# Reading substitutions in a minibinder against a putative inositol-1-monophosphatase

The target is a putative inositol-1-monophosphatase from Rhodospirillales.

Target sequence: MLKAAMDFAIELANAARPIIIQYFRTPNIVDIKYDNTPVTIADRRIEKIMRAMIEDKFPDHGIASEEFAPKNLDAEYVWSLDPIDGTKAFIAGRPSFGTMIGLLHMGNPILGLIDCPILNERWIGGPEVTTTINGNKLMSLVHKTLDQAILTVTSPDMFNCLDAEIFNALKSKCKLTLFSGDCHNFCLLAFGTIDLVVESNLKDYDYLAPSAIITGAGGLLTDWSGLPVKLGSTTHIVAARNHSLHSAAVKILSTKEIKSKAFSSYQQS

Starting binder sequence: SKIKFDVEDEDELRDLLLIFAAYVKEKHPDIYNSDDEDEIFEAFKKLFKRYGFKFDEEEFRRMAREYIRRRR

The predicted pose of the binder on its target:
Amino acid sequence: MLKAAMDFAIELANAARPIIIQYFRTPNIVDIKYDNTPVTIADRRIEKIMRAMIEDKFPDHGIASEEFAPKNLDAEYVWSLDPIDGTKAFIAGRPSFGTMIGLLHMGNPILGLIDCPILNERWIGGPEVTTTINGNKLMSLVHKTLDQAILTVTSPDMFNCLDAEIFNALKSKCKLTLFSGDCHNFCLLAFGTIDLVVESNLKDYDYLAPSAIITGAGGLLTDWSGLPVKLGSTTHIVAARNHSLHSAAVKILSTKEIKSKAFSSYQQS
Amino acid sequence: SKIKFDVEDEDELRDLLLIFAAYVKEKHPDIYNSDDEDEIFEAFKKLFKRYGFKFDEEEFRRMAREYIRRRR
Repeated sequence: MLKAAMDFAIELANAARPIIIQYFRTPNIVDIKYDNTPVTIADRRIEKIMRAMIEDKFPDHGIASEEFAPKNLDAEYVWSLDPIDGTKAFIAGRPSFGTMIGLLHMGNPILGLIDCPILNERWIGGPEVTTTINGNKLMSLVHKTLDQAILTVTSPDMFNCLDAEIFNALKSKCKLTLFSGDCHNFCLLAFGTIDLVVESNLKDYDYLAPSAIITGAGGLLTDWSGLPVKLGSTTHIVAARNHSLHSAAVKILSTKEIKSKAFSSYQQS
Repeated sequence: SKIKFDVEDEDELRDLLLIFAAYVKEKHPDIYNSDDEDEIFEAFKKLFKRYGFKFDEEEFRRMAREYIRRRR
């Protein structure tokens, strides 16, 4: 199953690339009468072909995605599809967006593929599949402490007030914080040039492929309590290049002191 | 049972043709590079039918033949 699924995920990603190239940086190709923008058309077209391909190859597999109704999410195997992650980057004509394809077994991520067509990077990995970029091994990771860490987050605007306070506590302990980068941040974390990724307000298909890729590279992606992610499990994630950094980040993100102060405020008001 | 997918407009038909042409180029370069344009055309049509896409046959033929001529 895993080898056949990996070969098939590559076929899905290959199908997405011509559509992305057709619509990327082409604002004059489509009629923008409604919300029929290049990114929304490309997103819908890619998901539609991917669903047709899954139905043909694995008719009993489930499908989790955004543009069309979910299929059989209780199936033993479920494909998680995010045709264009980083829609703002796509709209702006920046290369950091990607196609994310995950495979779940009993709700757990077992394979991930992130394809960045403009960068010509294809990341594939999972718990039983050592992560590669374009088929090549990743380098060994250098040990870092939290005060040496590069932290990324797509946008701080996604945080509510409590989440922002918790995030800022983590940020204050890191060497550098970068914003934007979308799914490519997970790729660079697997590569080892980014050390931590934090996100909130996510859908399942935003973290399932990244979870598999980061695990296959020797890192961890969990919720903010340090629990493994699976279909439907969370909207908040933290990813780290190794278990030591992950432990340090989760300690801050799940801190009882901040939670205790918030609880006390409710009781006093 | 086969699930059917309606091709909504000419732009979608073009996009699917680009996908299937890329597939044929990679997996069947002997067909893709054939001097027999009907062989190439039938390979594209077979993929549309395989994945259950319903399309306008006359429009498909026009687009596919134009693509085939320009691929060289």

All structures and binding effects described here are computed, and none has been measured.

## The first helix and the loop before it

The first variant makes the substitutions D11G/Y23Q/R50K, and the predicted outcome for binding is an improvement. In the binder's first helix, Asp11 only grazes target Tyr23 and Arg45, whereas Gly11 hydrogen-bonds to Arg45 through its backbone. Binder Gln23 comes just within reach of target Ala15 and Met53, and Lys50, in the third helix, preserves the salt bridge to target Asp56. Binder Asp15 and Leu18 also settle against target Arg45 and Gln22, respectively. The first helix may sit closer, though no single substitution can take the credit. All three are carried forward.

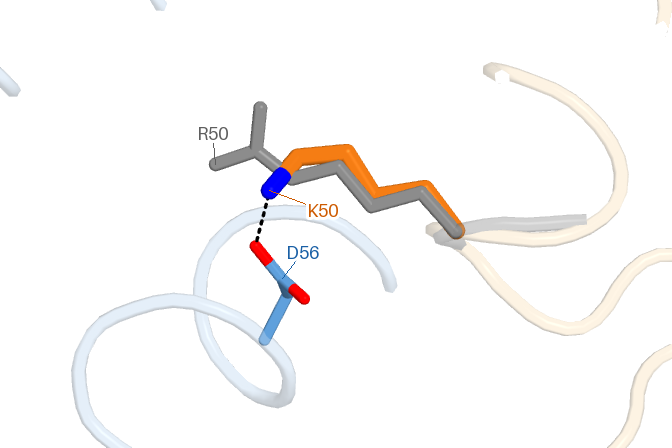
R50K beside target Asp56, with the old side chain in gray, the new one in orange and the target in blue. Throughout, dashed lines are the polar contacts of just the one model drawn; the text counts only contacts that most of the models share.

Next comes F5I/D6F/E12D, predicted to bind far more loosely than the best design so far. Beforehand, binder Phe5 lies against target Lys48 and Ala52, the backbone of binder Asp6 hydrogen-bonds to Lys48, and binder Glu12 pairs with that lysine's charge. The variant cannot be placed reliably, perhaps because every substitution disturbs a partner of the same lysine.

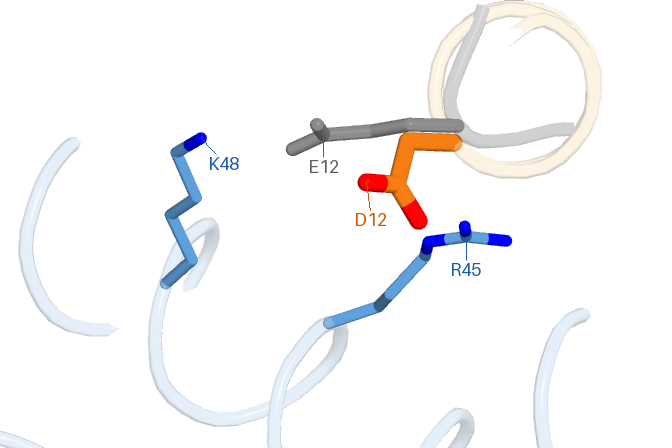
E12D with target Arg45 and Lys48, the variant laid onto the earlier design's pose.

Carrying E12W/I19Y/A22M, the binder is predicted to be severely impaired in binding. Tryptophan cannot replace the salt bridge from binder Glu12 to target Lys48. Binder Ile19 fits against target Ala15, Ile19 and Ile49, and binder Ala22 skims target Pro18, so larger residues may crowd this face. No dependable pose emerges to confirm that.

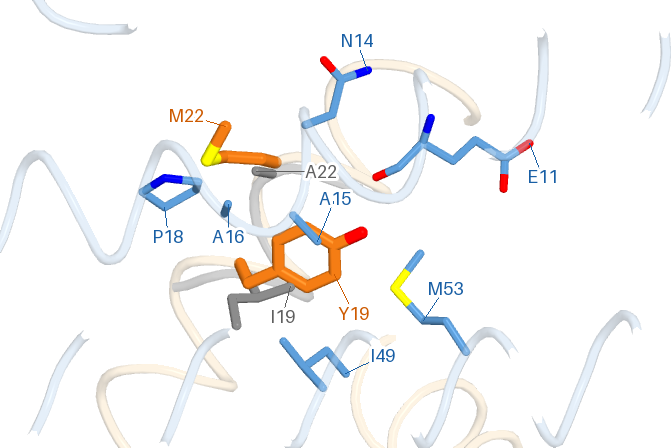
I19Y/A22M overlaid on the earlier pose, near target Ala15, Pro18, Ile49 and Met53.

With S1L/G11E/D15V, the expected result is a steep decline in binding. Binder Ser1 hardly meets the target, but binder Asp15 hydrogen-bonds to target Tyr23 and forms a salt bridge with target Arg45. Valine's side chain can do neither, and glutamate adds bulk where binder Gly11 approaches that arginine. The variant's own contacts are uncertain.

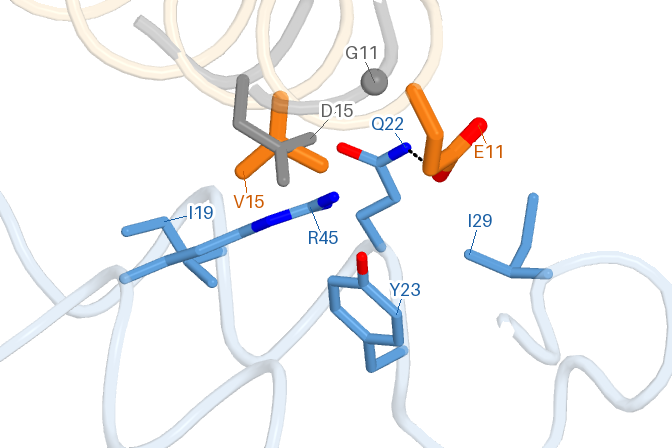
D15V and G11E near target Ile19, Gln22, Tyr23, Ile29 and Arg45.

## The nonpolar surface around target Ile49 and its polar rim

The variant I3R/L16I/Y51V is modelled as much looser than the best design so far. Before the change, binder Ile3 rests on target Glu55, binder Leu16 brushes target Ile49, and binder Tyr51 covers target Ala52, Met53 and Asp56. Valine probably cannot span the surface that the ring covers, but without a trustworthy pose the cause stays open.

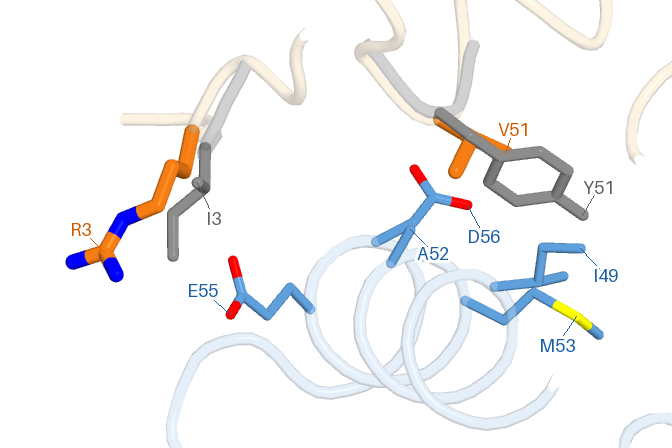
Y51V and I3R with target Ile49, Ala52, Met53, Glu55 and Asp56.

Bearing D6P/I19A/I68A, the binder is about unchanged in predicted binding. Binder Pro6 keeps the backbone hydrogen bond to target Lys48, which needs no aspartate side chain. Binder Ala19 still meets target Ala15 and Ile19 but falls short of Ile49, while binder Leu16 and Phe20 gain contact with target Ile49 and Met53, respectively. Binder Phe53 loses target Lys48, and position 68, in the fourth helix, has no lasting contact either way. Gains and losses may cancel, and the substitutions are not kept.

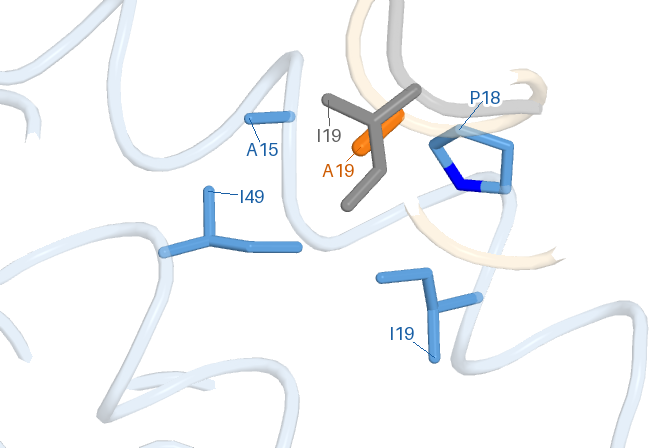
I19A among target Ala15, Pro18, Ile19 and Ile49.

The substitutions G11N/L18M/Y51L bring a large computed decline in binding. Binder Asn11 loses the backbone hydrogen bond to target Arg45, and binder Met18 touches target Pro18 instead of Gln22. Binder Leu51 retains target Ala52 and Asp56 but misses Met53. Although binder Phe5 gains target Arg51, binder Asp15 slips off target Ile19, suggesting that both contacting helices fit less well.

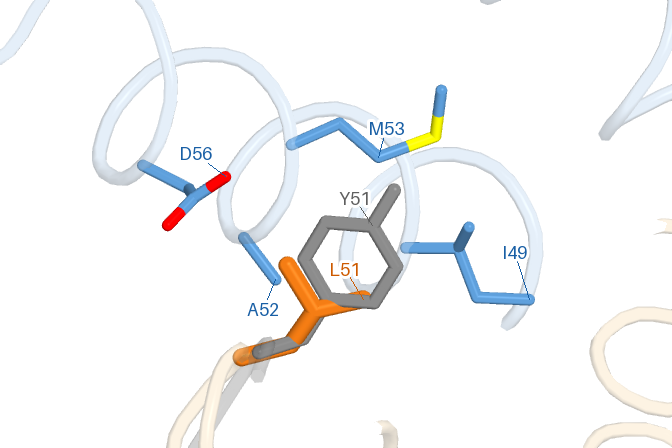
Y51L facing target Ile49, Ala52, Met53 and Asp56.

For D15A/K27N/Y51E, the prediction is far weaker binding than in the best design so far. Alanine removes the polar bonds of binder Asp15, while glutamate replaces the binder's Tyr51 ring with a negative charge near target Asp56. Either seems costlier than changing binder Lys27, which scarcely reaches target Glu11, although the new arrangement is unresolved.

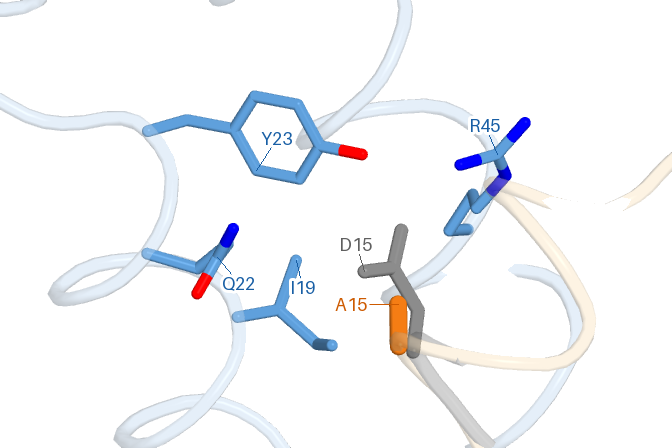
D15A superimposed on the earlier pose, with target Ile19, Gln22, Tyr23 and Arg45.

Carrying D6L/I19E/E26M, the binder is expected to bind much less well. It finds no convincing placement. Binder Asp6 bonds through its backbone and binder Glu26 only grazes target Asn14, so suspicion falls on binder Glu19. Burying a carboxylate against nonpolar target Ala15, Ile19 and Ile49 would strip away its water without supplying a partner.

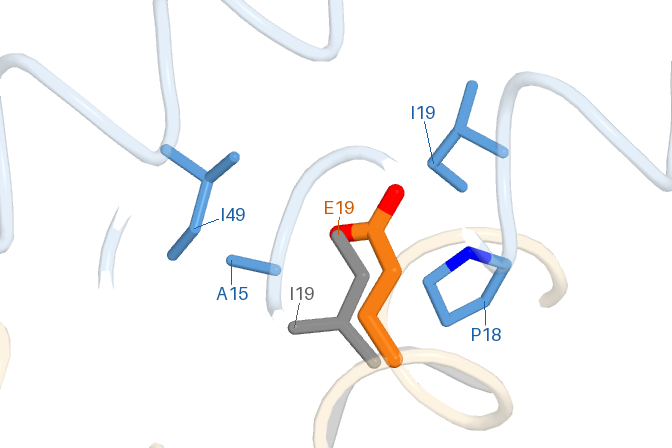
I19E laid onto the earlier pose, beside target Ala15, Pro18, Ile19 and Ile49.

When Q23Y/K25E/F53L is introduced, predicted binding drops sharply. Binder position 23 returns to its starting residue, and binder Lys25 has no persistent target contact. Binder Phe53, in the loop after the third helix, lies across target Lys48, Ile49 and Ala52. Leucine may fill that space poorly, but the variant's position is too uncertain to tell.

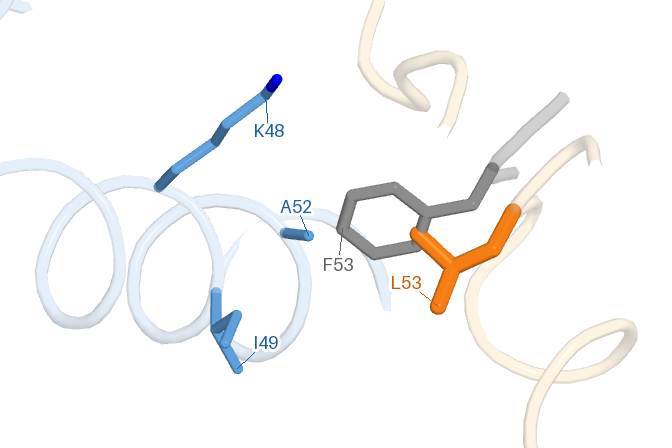
F53L next to target Lys48, Ile49 and Ala52.

The variant F5L/D15S/L16V is computed to be far looser than the best design so far. Binder Ser15 keeps contact with target Ile19 but loses Tyr23 and Arg45, consistent with a need for aspartate's charge and reach. Binder Leu5 trades target Ala52 for Ile49, and binder Val16 makes no stable contact. The binder shifts, losing the backbone hydrogen bond from its Asp6 to target Lys48, and new contacts with target Pro18 and Gln22 apparently do not compensate.

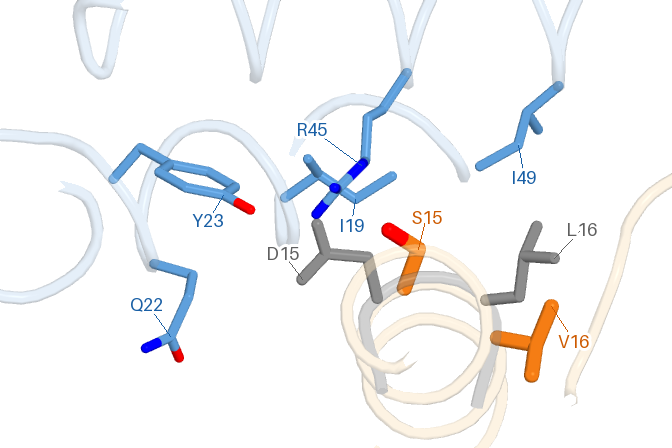
D15S/L16V with target Ile19, Gln22, Tyr23, Arg45 and Ile49.

With D15Q/Y51W/F53W in place, the binder is greatly impaired in modelled binding. Glutamine can hydrogen-bond but lacks the charge that pairs binder Asp15 with target Arg45. The tryptophans, though aromatic, may be too bulky where binder Tyr51 and Phe53 meet target Ala52. There is no reliable pose to separate these explanations.

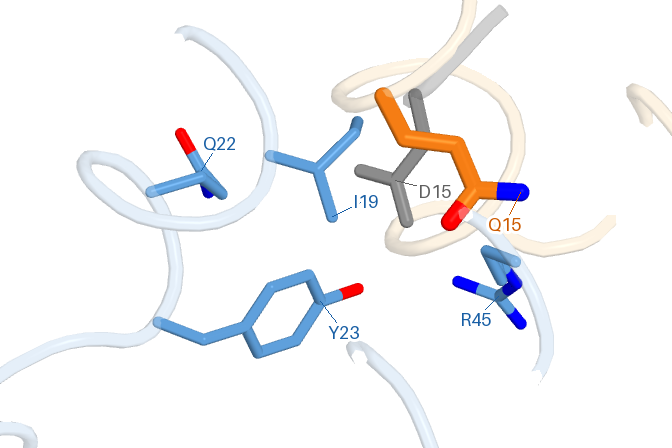
D15Q overlaid on the earlier pose, with target Ile19, Gln22, Tyr23 and Arg45.

## The N-terminal loop and the neighbouring helix face

The binder next receives I3V/I40V/F41A, and the predicted outcome is an improvement. Binder Val3 rests on target Glu55 as isoleucine does, and binder Leu16 now sits against target Ile49. Positions 40 and 41, in the binder's third helix, have no sustained target contact before or after. The contacts explain little of the gain, which might reflect altered packing within the binder. All three substitutions are carried forward.

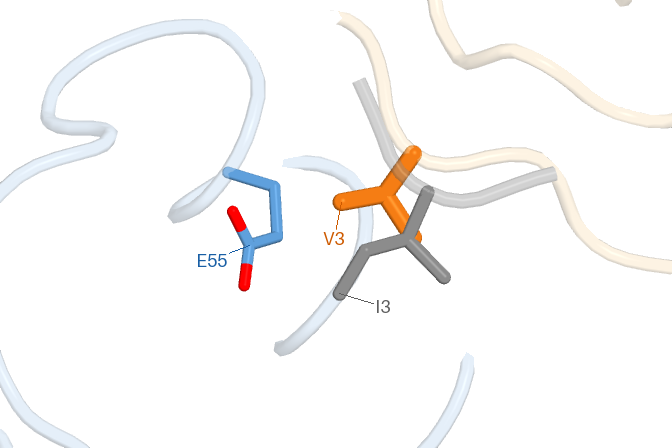
I3V beside target Glu55.

The variant D6P/I19A/E37D is predicted to bind more tightly than the best design so far. Binder Pro6 again preserves the backbone bond to target Lys48 and may stiffen the loop, while binder Ala19 keeps target Ala15 and Ile19 but gives up Ile49. Binder Phe5 gains target Arg51, binder Phe20 gains target Met53, and binder Phe53 loses target Lys48. Position 37 makes no lasting contact in either form. Since D6P/I19A is neutral alongside I68A in the earlier background, any benefit appears to depend on context. These substitutions are also kept.

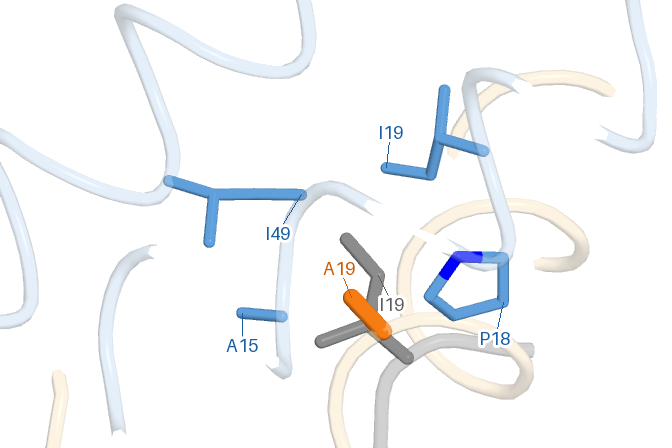
I19A with target Ala15, Pro18, Ile19 and Ile49.

Carrying E12D/R14L/L18Y, the binder is expected to be strongly impaired in binding. Binder Asp12 keeps the salt bridge to target Lys48 but loses glutamate's packing against Arg45 and Lys48, suggesting that length matters as well as charge. Binder Tyr18 meets target Pro18 rather than Gln22, and position 14 remains without a regular partner. Binder Phe53 regains target Lys48, but binder Val3 leaves target Glu55 and binder Phe20 leaves target Ile49 and Met53.

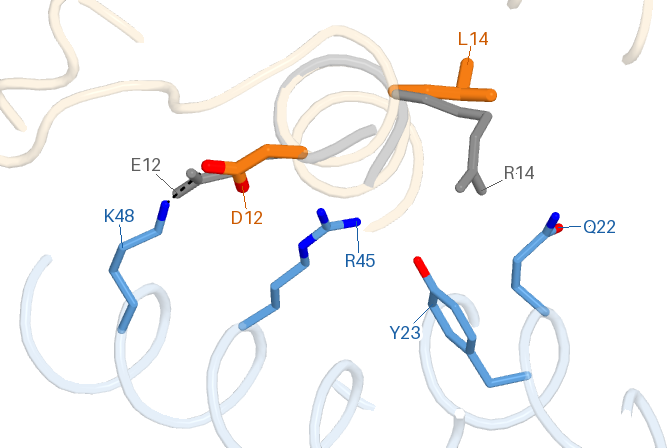
E12D/R14L near target Gln22, Tyr23, Arg45 and Lys48.

The substitutions V3Y/F5I/V7Q produce a large predicted decline in binding. None of the new loop residues holds onto the target, whereas binder Val3 touches target Glu55, binder Phe5 spans target Lys48, Arg51, Ala52 and Glu55, and binder Val7 grazes Lys48. The binder moves, its Pro6 loses the backbone bond, and its Glu26 and Lys27 form polar bonds with target Asn14 and Glu11, respectively. The loop therefore seems to help fix the binder's orientation.

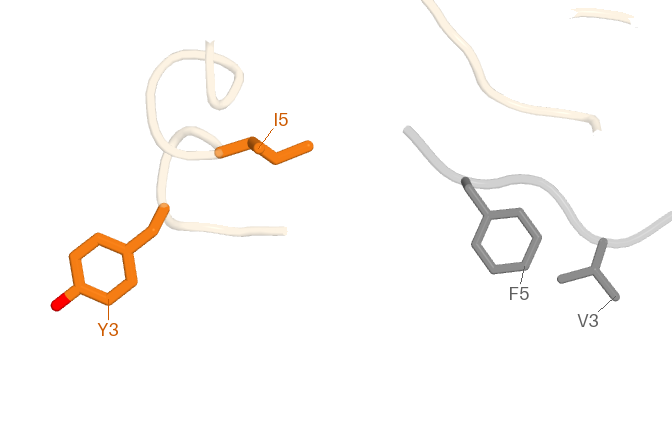
F5I and V3Y, with the old binder laid onto the new pose.

## The interface as a whole

The best design overall combines I3V/D6P/D11G/I19A/Y23Q/E37D/I40V/F41A/R50K. It is predicted to bind far better than the starting binder, with a confidently modelled interface.

Final binder sequence: SKVKFPVEDEGELRDLLLAFAAQVKEKHPDIYNSDDDDEVAEAFKKLFKKYGFKFDEEEFRRMAREYIRRRR

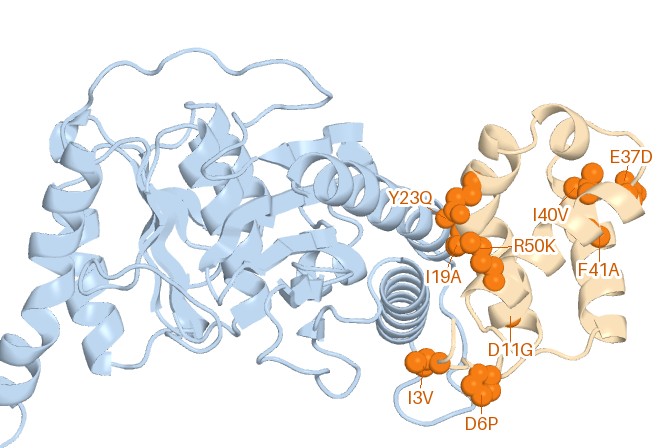
The final complex, with the target in pale blue, the binder in pale orange and side chains that differ from the start as orange spheres.

The predictions favor acidic binder residues facing target Arg45 and Lys48: Asp9 for the arginine, Glu12 reaching along both, and Asp15 linking the arginine with target Tyr23. Binder Pro6 and Gly11 add backbone hydrogen bonds, and a positive side chain at binder position 50 pairs with target Asp56.

Around target Ile49, Ala52 and Met53, they favor the binder's aromatic Phe5, Phe20, Tyr51 and Phe53, supported by Leu16. Modest nonpolar side chains suit binder positions 3 and 18, and either alanine or isoleucine fits position 19.

They disfavor variants that replace binder Asp15, shorten or neutralize Glu12, exchange the rings at positions 5, 51 and 53 for aliphatic, charged or larger residues, or put bulk or charge at position 19. Because every variant changes several residues together, these preferences are inferences from recurring patterns.